The target is a LytTR family DNA-binding domain-containing protein from Oenococcus oeni, or possibly one domain of it: DLIMATIKDGALTLITNGQSYSTRQSLGWLLSRLNKNDFLQVHRSIIVNINSISELEPWFNHTYQLKLTNGMKVPVSCSFIKAVKKRLMM

The starting design is a helical minibinder of 91 residues: SELERLARRLASYSPRAIEKTIRDLEADNTPETRRYARLAKAALRYKRRGGSKKDMRSVIREARKISLQELFNLVMYAEDEEAKVREEENQ

Predicted complex (target, then binder):
């Protein structure tokens, strides 16, 4: 199952439990294929599986980081934080 | 390596984006963000001095002083600033 996706050097990188995959497709293409109830954009270049979020924690300059179930942390951009908090019922 | 790729990515952003990132880090002014600021300043020097190999080695040296997770998150922060710069240029 997909944990998160990010754009890396112009390629879409998909991260699952312990594996990663690359494709030339865009983040927008991926969003059009995903169940919107299960995925959340948190940065212009990052989407995450909502079920893989374990914690939202503060970071510098009024931004936040998400801790994921695989131990990764990802930043939440200022422009996405309101939607992220709303989706996580905070 | 992934560290080197991320360091090069940070150094690829426009000087304006890197400068804004430095200002934000310095406004926070913790030991952690001061380390991030030193890395960002190395990237700014690389950009302003024409992209020399010596300056890139400095960027990589500073990047090695923080974790890969921290470097990834800093790069993503600076990407947001780069996007804002590009939007301003389109107006």
């Amino acid at each position: 199952d997909l944990i998160m996706a990010t754009i890396k050097d112009g390629a879409l990188t998909l991260i699952t439990n312990g594996q990663s995959y690359s494709t030339r497709q865009s983040l927008g293409w991926l969003l059009s294929r995903l169940n919107k109830n299960d995925f959340l954009q948190v940065h212009r270049s990052i989407i995450v599986n909502i079920n893989s979020i374990s914690e939202l924690e503060p970071w510098f300059n009024h931004t936040y980081q998400l801790k994921l179930t695989n131990g990764m942390k990802v930043p939440v951009s200022c422009s996405f934080i309101k939607a992220v908090k709303k989706r996580l019922m905070m | 390596s992934e560290l080197e790729r991320l360091a090069r990515r940070l150094a690829s952003y426009s000087p304006r984006a890197i400068e804004k990132t430095i200002r934000d880090l310095e406004a926070d002014n913790t030991p952690e963000t001061r380390r991030y600021a030193r890395l960002a300043k190395a990237a700014l020097r690389y950009k302003r001095r024409g992209g020399s190999k010596k300056d890139m080695r400095s960027v990589i040296r500073e990047a090695r002083k923080i974790s890969l997770q921290e470097l990834f998150n800093l790069v993503m922060y600076a990407e947001d600033e780069e996007a804002k710069v590009r939007e301003e240029e389109n107006q």

The site lies on the target's strands and adjoining loops. It offers a nonpolar patch around Ile46 and Pro75, the aromatic pair Trp59 and Phe60, and a polar cluster of His43, Arg44, Ser45 and Ser77. The binder lays its fifth helix across these features, while its second and third helices approach target Phe60. All structures and outcomes here are computational predictions, with no experiment to confirm them.

The first variant changes binder Phe72 to Ile and Arg86 to His. Phe72 rests on target Ile46, while Arg86 has no lasting contact. The variant scores far below the starting design. Neither new residue holds on to the target, and the smaller Ile72 probably falls short of the nonpolar patch.

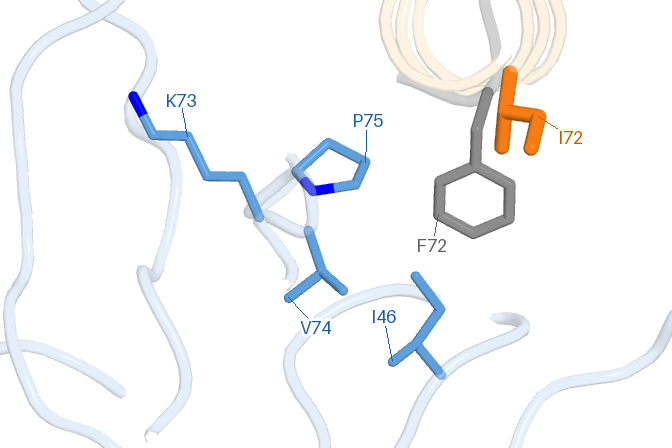
Phe72 to Ile near target Ile46, Val74 and Pro75, with the old side chain in gray, the new one in orange and target residues in blue. Here and below, any dashes link polar atoms that lie close in one sampled model; the text goes by what most predictions agree on, which may be fewer bonds.

Asn73 to Ile is paired with Met76 to Tyr. Asn73 lies against target Trp59, and Met76 sits among target His43, Ile46 and Pro75. This variant ranks lower. Ile73 adds contacts and Tyr76 hydrogen bonds to target Thr6 and the Ile7 backbone, but binder Phe72 shifts from target Ile46 to Val74. The bulky tyrosine may displace its neighbour, offsetting the gains.

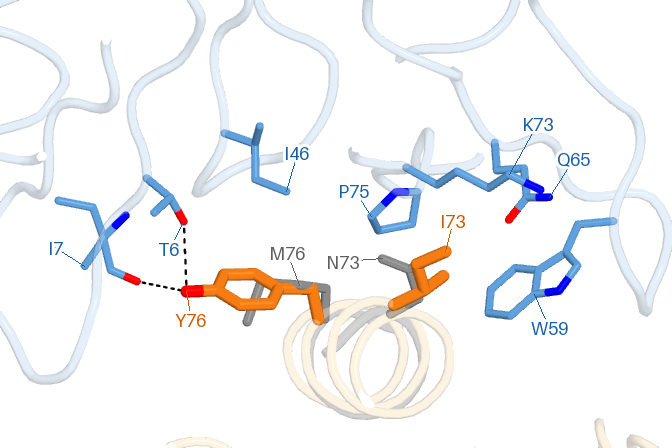
Met76 to Tyr and Asn73 to Ile, with target Thr6, Ile46, Trp59 and Pro75.

Glu79 to Met and Asp80 to Glu alter the residues facing the polar cluster, where Glu79 hydrogen bonds to target Ser45 and Asp80 to target His43 and Ser77. Together they are expected to reduce affinity. Met79 only grazes the target, and Glu80 stays in contact without those hydrogen bonds, suggesting that charge alone cannot replace the right reach.

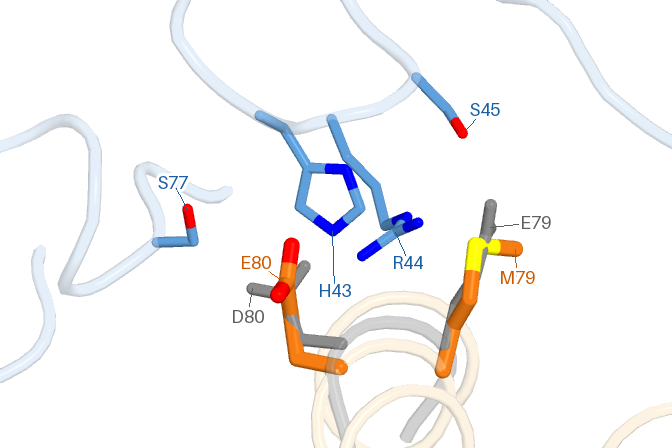
Asp80 to Glu and Glu79 to Met beside target His43, Arg44, Ser45 and Ser77.

Leu25 to Asn concerns a second-helix residue that leans on target Phe60. The variant scores below the current lead, still the starting design. Asn25 keeps the contact, and nearby interactions are both gained and lost. A polar amide is probably a poorer partner for the ring than a hydrocarbon side chain.

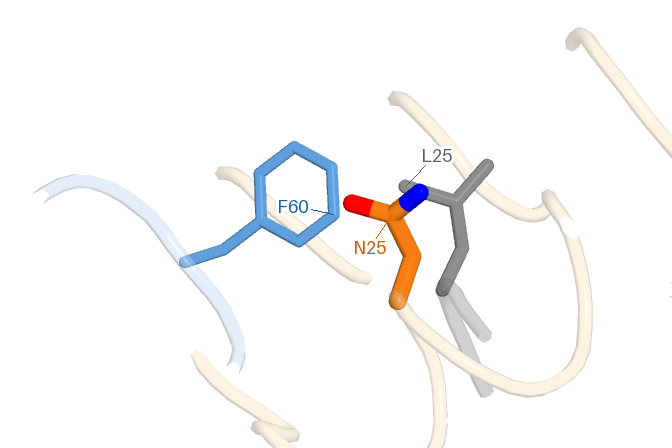
Leu25 to Asn next to target Phe60.

Leu74 to Met replaces a residue that just brushes target Trp59. The ranking is essentially unchanged, and the mutation is not kept. Met74 reaches both Trp59 and Phe60 of the target, so added contact need not bring a predicted benefit.

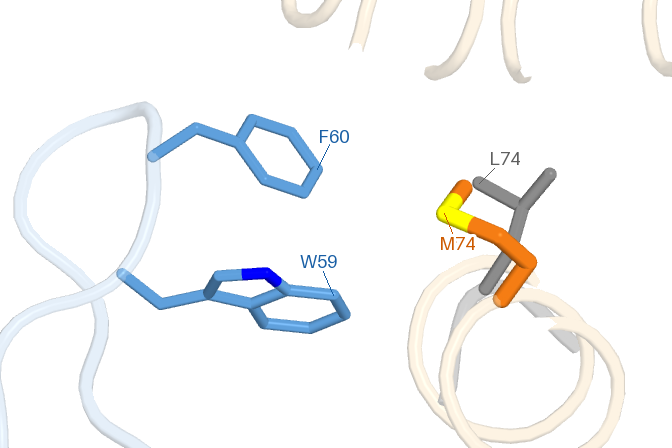
Leu74 to Met with target Trp59 and Phe60.

The next variant combines Tyr77 to Phe with Asp80 to Asn. Tyr77 covers target Trp59 and Phe60 and hydrogen bonds to Asn61, while Asp80 bridges target His43 and Ser77. A large reduction in affinity is predicted. Phe77 retains the aromatic packing, but Asn80 merely touches target Ser77. Both positions lose their hydrogen bonds, so either mutation could contribute.

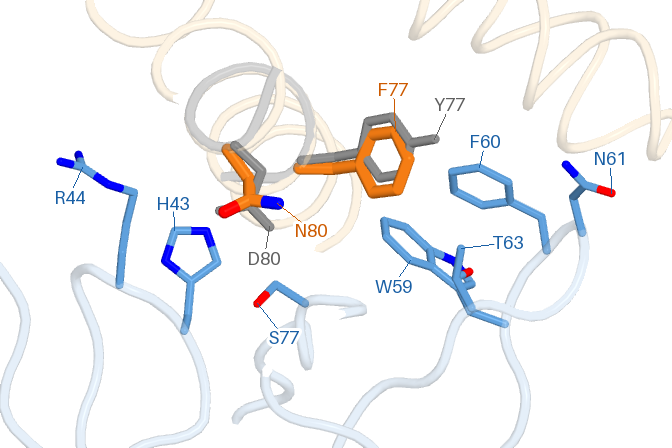
Tyr77 to Phe and Asp80 to Asn, with target His43, Trp59, Phe60, Asn61 and Ser77.

Arg5 to Lys, at a position in faint contact with target Asp9, accompanies Glu79 to Lys, at the partner of target Ser45. The pair ranks lower. Lys5 remains peripheral and Lys79 still bonds to Ser45, but binder Asp80 loses its hold on target His43 and Ser77. A positive charge near target Arg44 may unsettle this region.

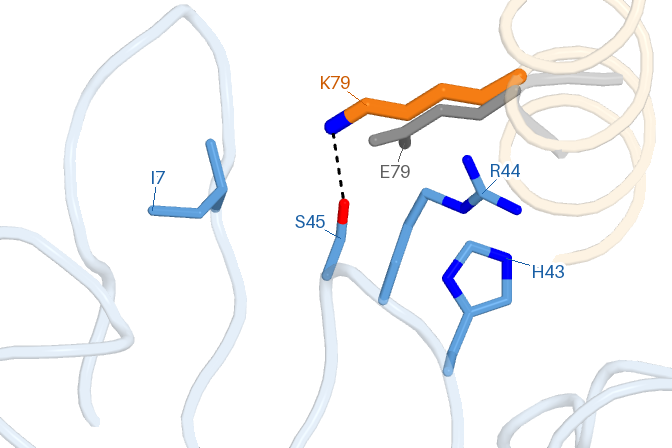
Glu79 to Lys near target His43, Arg44 and Ser45.

Leu25 to Val and Phe72 to Trp modify the contacts with target Phe60 and Ile46, respectively. This variant scores above the starting design and becomes the current lead. Val25 stays on Phe60, while Trp72 spreads over target Thr6, Ile46, Val74 and Pro75. Binder Tyr77 gives up its bond to target Asn61, which now engages binder Asp24 and Asp28 through bonds involving backbone atoms. Fuller coverage by the indole is a plausible cause, although neither mutation is tested alone.

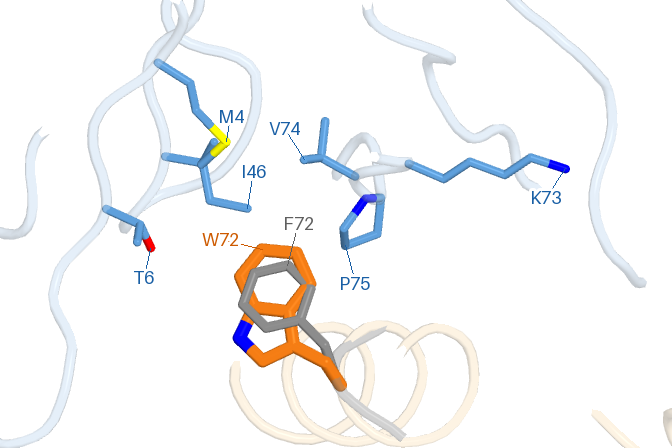
Phe72 to Trp among target Met4, Thr6, Ile46, Val74 and Pro75.

On this background, Tyr36 to Glu is combined with Met76 to Ala. Tyr36 here lies on target Trp59 and Phe60, hydrogen bonding to the former, and Met76 occupies its place by target His43, Ile46 and Pro75. The result ranks far lower. Glu36 hardly meets the rings, and Ala76 keeps only Pro75 and a backbone bond to His43. Lost packing in two places probably explains the drop.

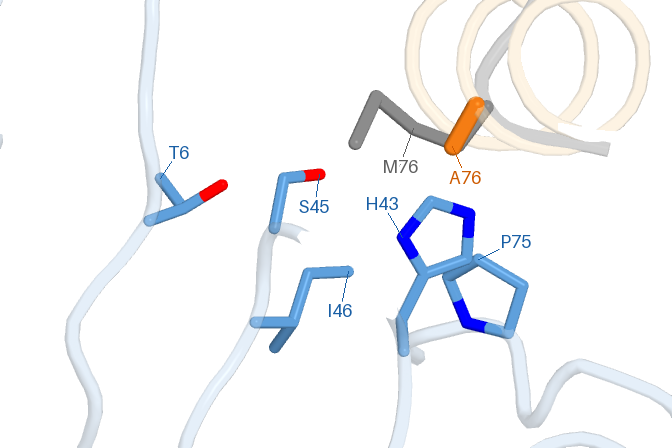
Met76 to Ala with target His43, Ile46 and Pro75.

Asp80 to Leu changes only the residue bonded to target His43 and Ser77. It is expected to reduce affinity sharply. Leu80 touches both, along with target Arg44, but its side chain cannot hydrogen bond. With the Glu and Asn variants, this isolated mutation suggests that the position needs a short carboxylate.

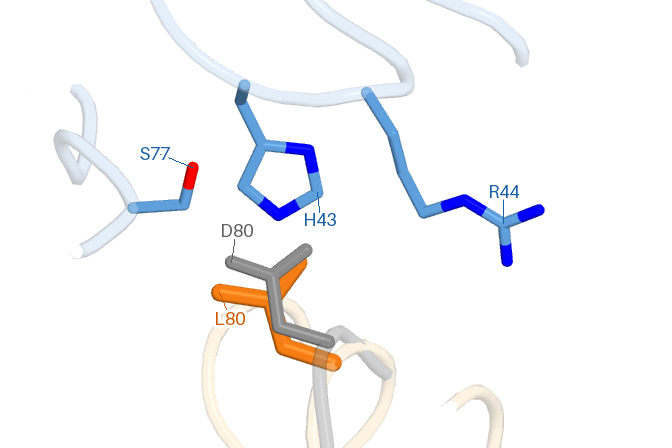
Asp80 to Leu facing target His43, Arg44 and Ser77.

Another variant carries Tyr77 to Val and Lys84 to Ser. In the current lead, Tyr77 spans target Trp59, Phe60 and Thr63, whereas Lys84 only skims target Cys78. It scores below the lead. Val77 retains Phe60 alone and Ser84 makes no stable contact, so the missing ring is the likelier cause.

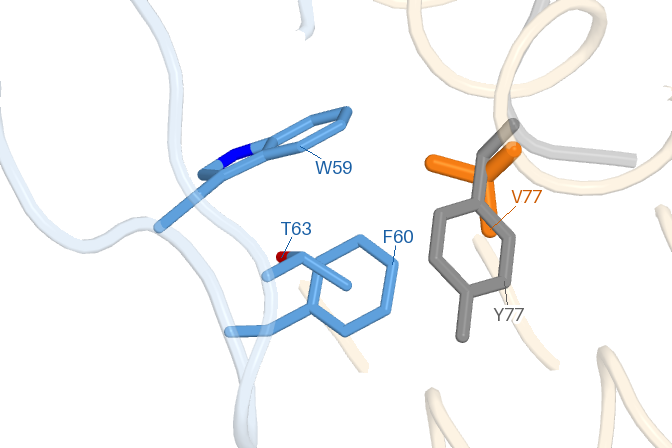
Tyr77 to Val beside target Trp59, Phe60 and Thr63.

Glu2 to Leu and Tyr77 to Ala act on a salt bridge with target Lys8 and on that same aromatic contact. Predicted affinity falls steeply. Leu2 leaves the target, and Ala77 scarcely reaches target Trp59. The result fits a need for bulk at position 77, though the lost salt bridge may also count.

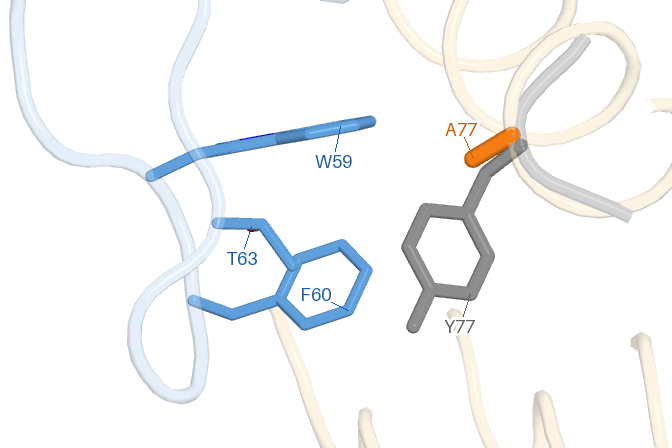
Tyr77 to Ala with target Trp59, Phe60 and Thr63.

Gln69 to Asn shortens a side chain that lies along target Lys73 and hydrogen bonds to its backbone. The mutation is expected to enhance affinity and joins the current lead. Asn69 preserves both interactions, and binder Asn73 now bonds to the backbone of target Lys73 too. The shorter amide may seat the helix better against this strand.

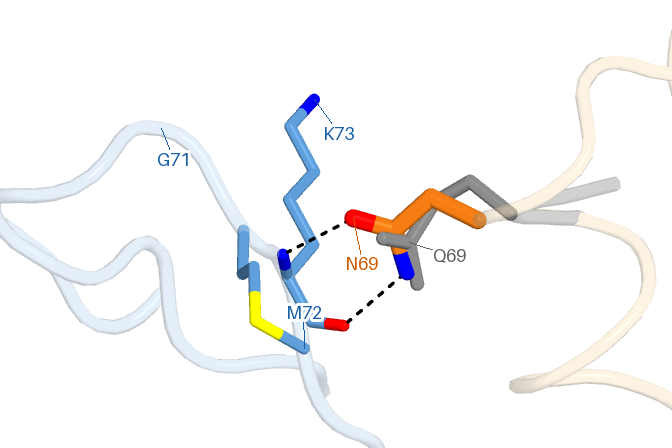
Gln69 to Asn near target Gly71, Met72 and Lys73.

In the first helix, Glu2 to Gln is tried with Arg5 to Trp. Glu2 pairs with target Lys8, and Arg5 here pairs with target Asp9 while lying close to the like-charged Lys8. The variant scores level with the current lead and is set aside. Gln2 nearly loses contact, while Trp5 rests on both target residues. Either these salt bridges matter little, or new packing and relieved repulsion compensate for them.

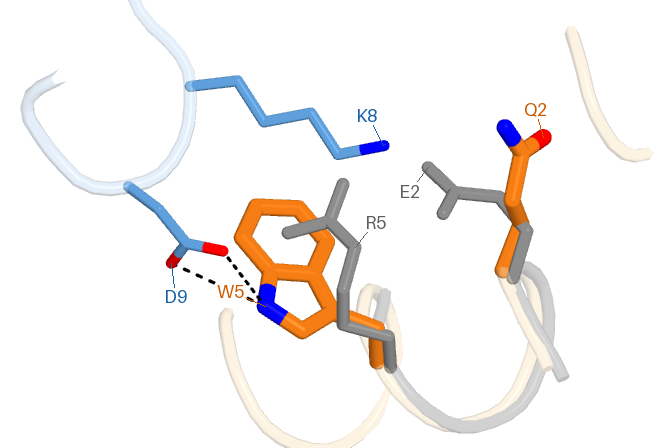
Arg5 to Trp and Glu2 to Gln beside target Lys8 and Asp9.

Leu39 to Val, at a position without sustained target contact, comes with Asn73 to Gln. Binder Asn73 touches target Trp59, Val74 and Pro75 and bonds to the Lys73 backbone. The variant ranks higher, and both mutations are carried forward. Gln73 lies against target Trp59, Lys73 and Pro75 and hydrogen bonds to Gln65, while binder Trp72 gains contact with target Met72. The longer amide may suit this partly polar surface, though Val39, still away from the target, could act through the binder's fold.

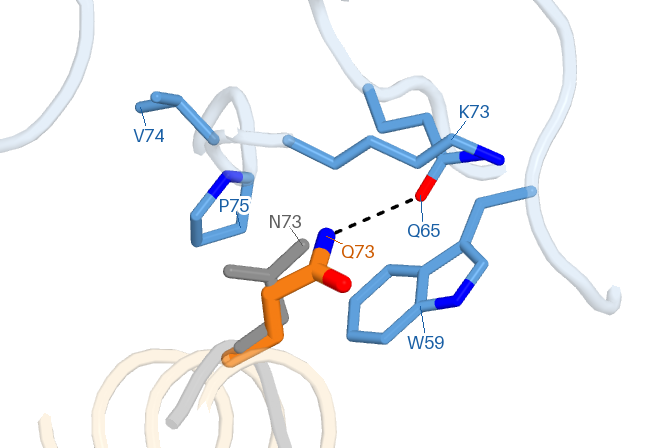
Asn73 to Gln with target Trp59, Gln65, Lys73 and Pro75.

Tyr36 to Glu is then paired with Gln73 to Leu. Both original residues touch target Trp59, and Gln73 also bonds to target Gln65. This variant scores far below the current lead. Leu73 packs well but forfeits the hydrogen bond, and Glu36 makes only marginal contact. Both variants containing Glu36 fare badly, as do both with an aliphatic residue at position 73, so the effects cannot be separated.

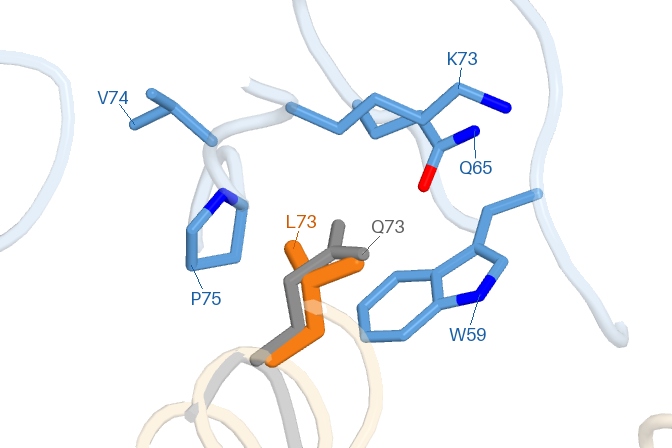
Gln73 to Leu among target Trp59, Gln65, Lys73, Val74 and Pro75.

The best design carries Leu25 to Val, Leu39 to Val, Gln69 to Asn, Phe72 to Trp and Asn73 to Gln. It ranks far above the start, with a confidently predicted interface, and its sequence is: SELERLARRLASYSPRAIEKTIRDVEADNTPETRRYARVAKAALRYKRRGGSKKDMRSVIREARKISLNELWQLVMYAEDEEAKVREEENQ

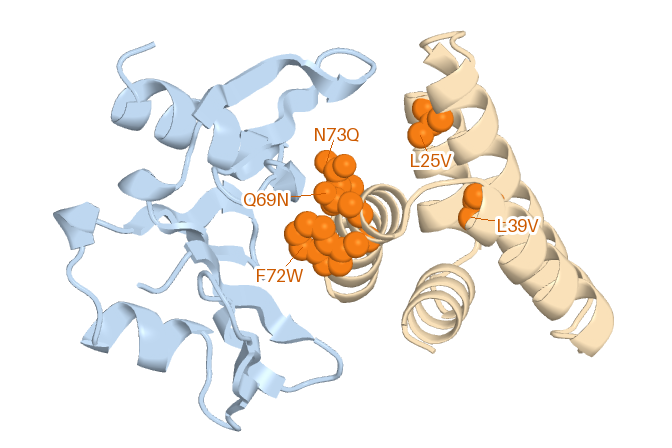
The whole final complex, with the target in pale blue, the binder in pale orange and the side chains that differ from the start as orange spheres.

Against this target, the predictions favor a fifth helix that combines broad packing with polar groups of the right length. They favor Trp at binder position 72 and a flexible Met at 76 over the target's Ile46 and Pro75, and an aromatic residue at 77 against its Trp59 and Phe60, supported by a nonpolar residue at 25 and probably Tyr36. The preferred polar residues are Asn69 at the backbone of target Lys73, Gln73 towards target Gln65, Glu79 beside target Arg44 and Ser45, and Asp80 between target His43 and Ser77. The evidence is most direct for positions 25, 69 and 80, where single mutations shift the ranking.

The predictions argue against shrinking the side chains at 72, 76 or 77, enlarging 76 to Tyr, placing a charge at 36 or reversing the one at 79, and replacing Asp80. Binder positions 2, 5 and 74 appear more tolerant, and extra contacts seem to offer little when they cost a well-placed hydrogen bond.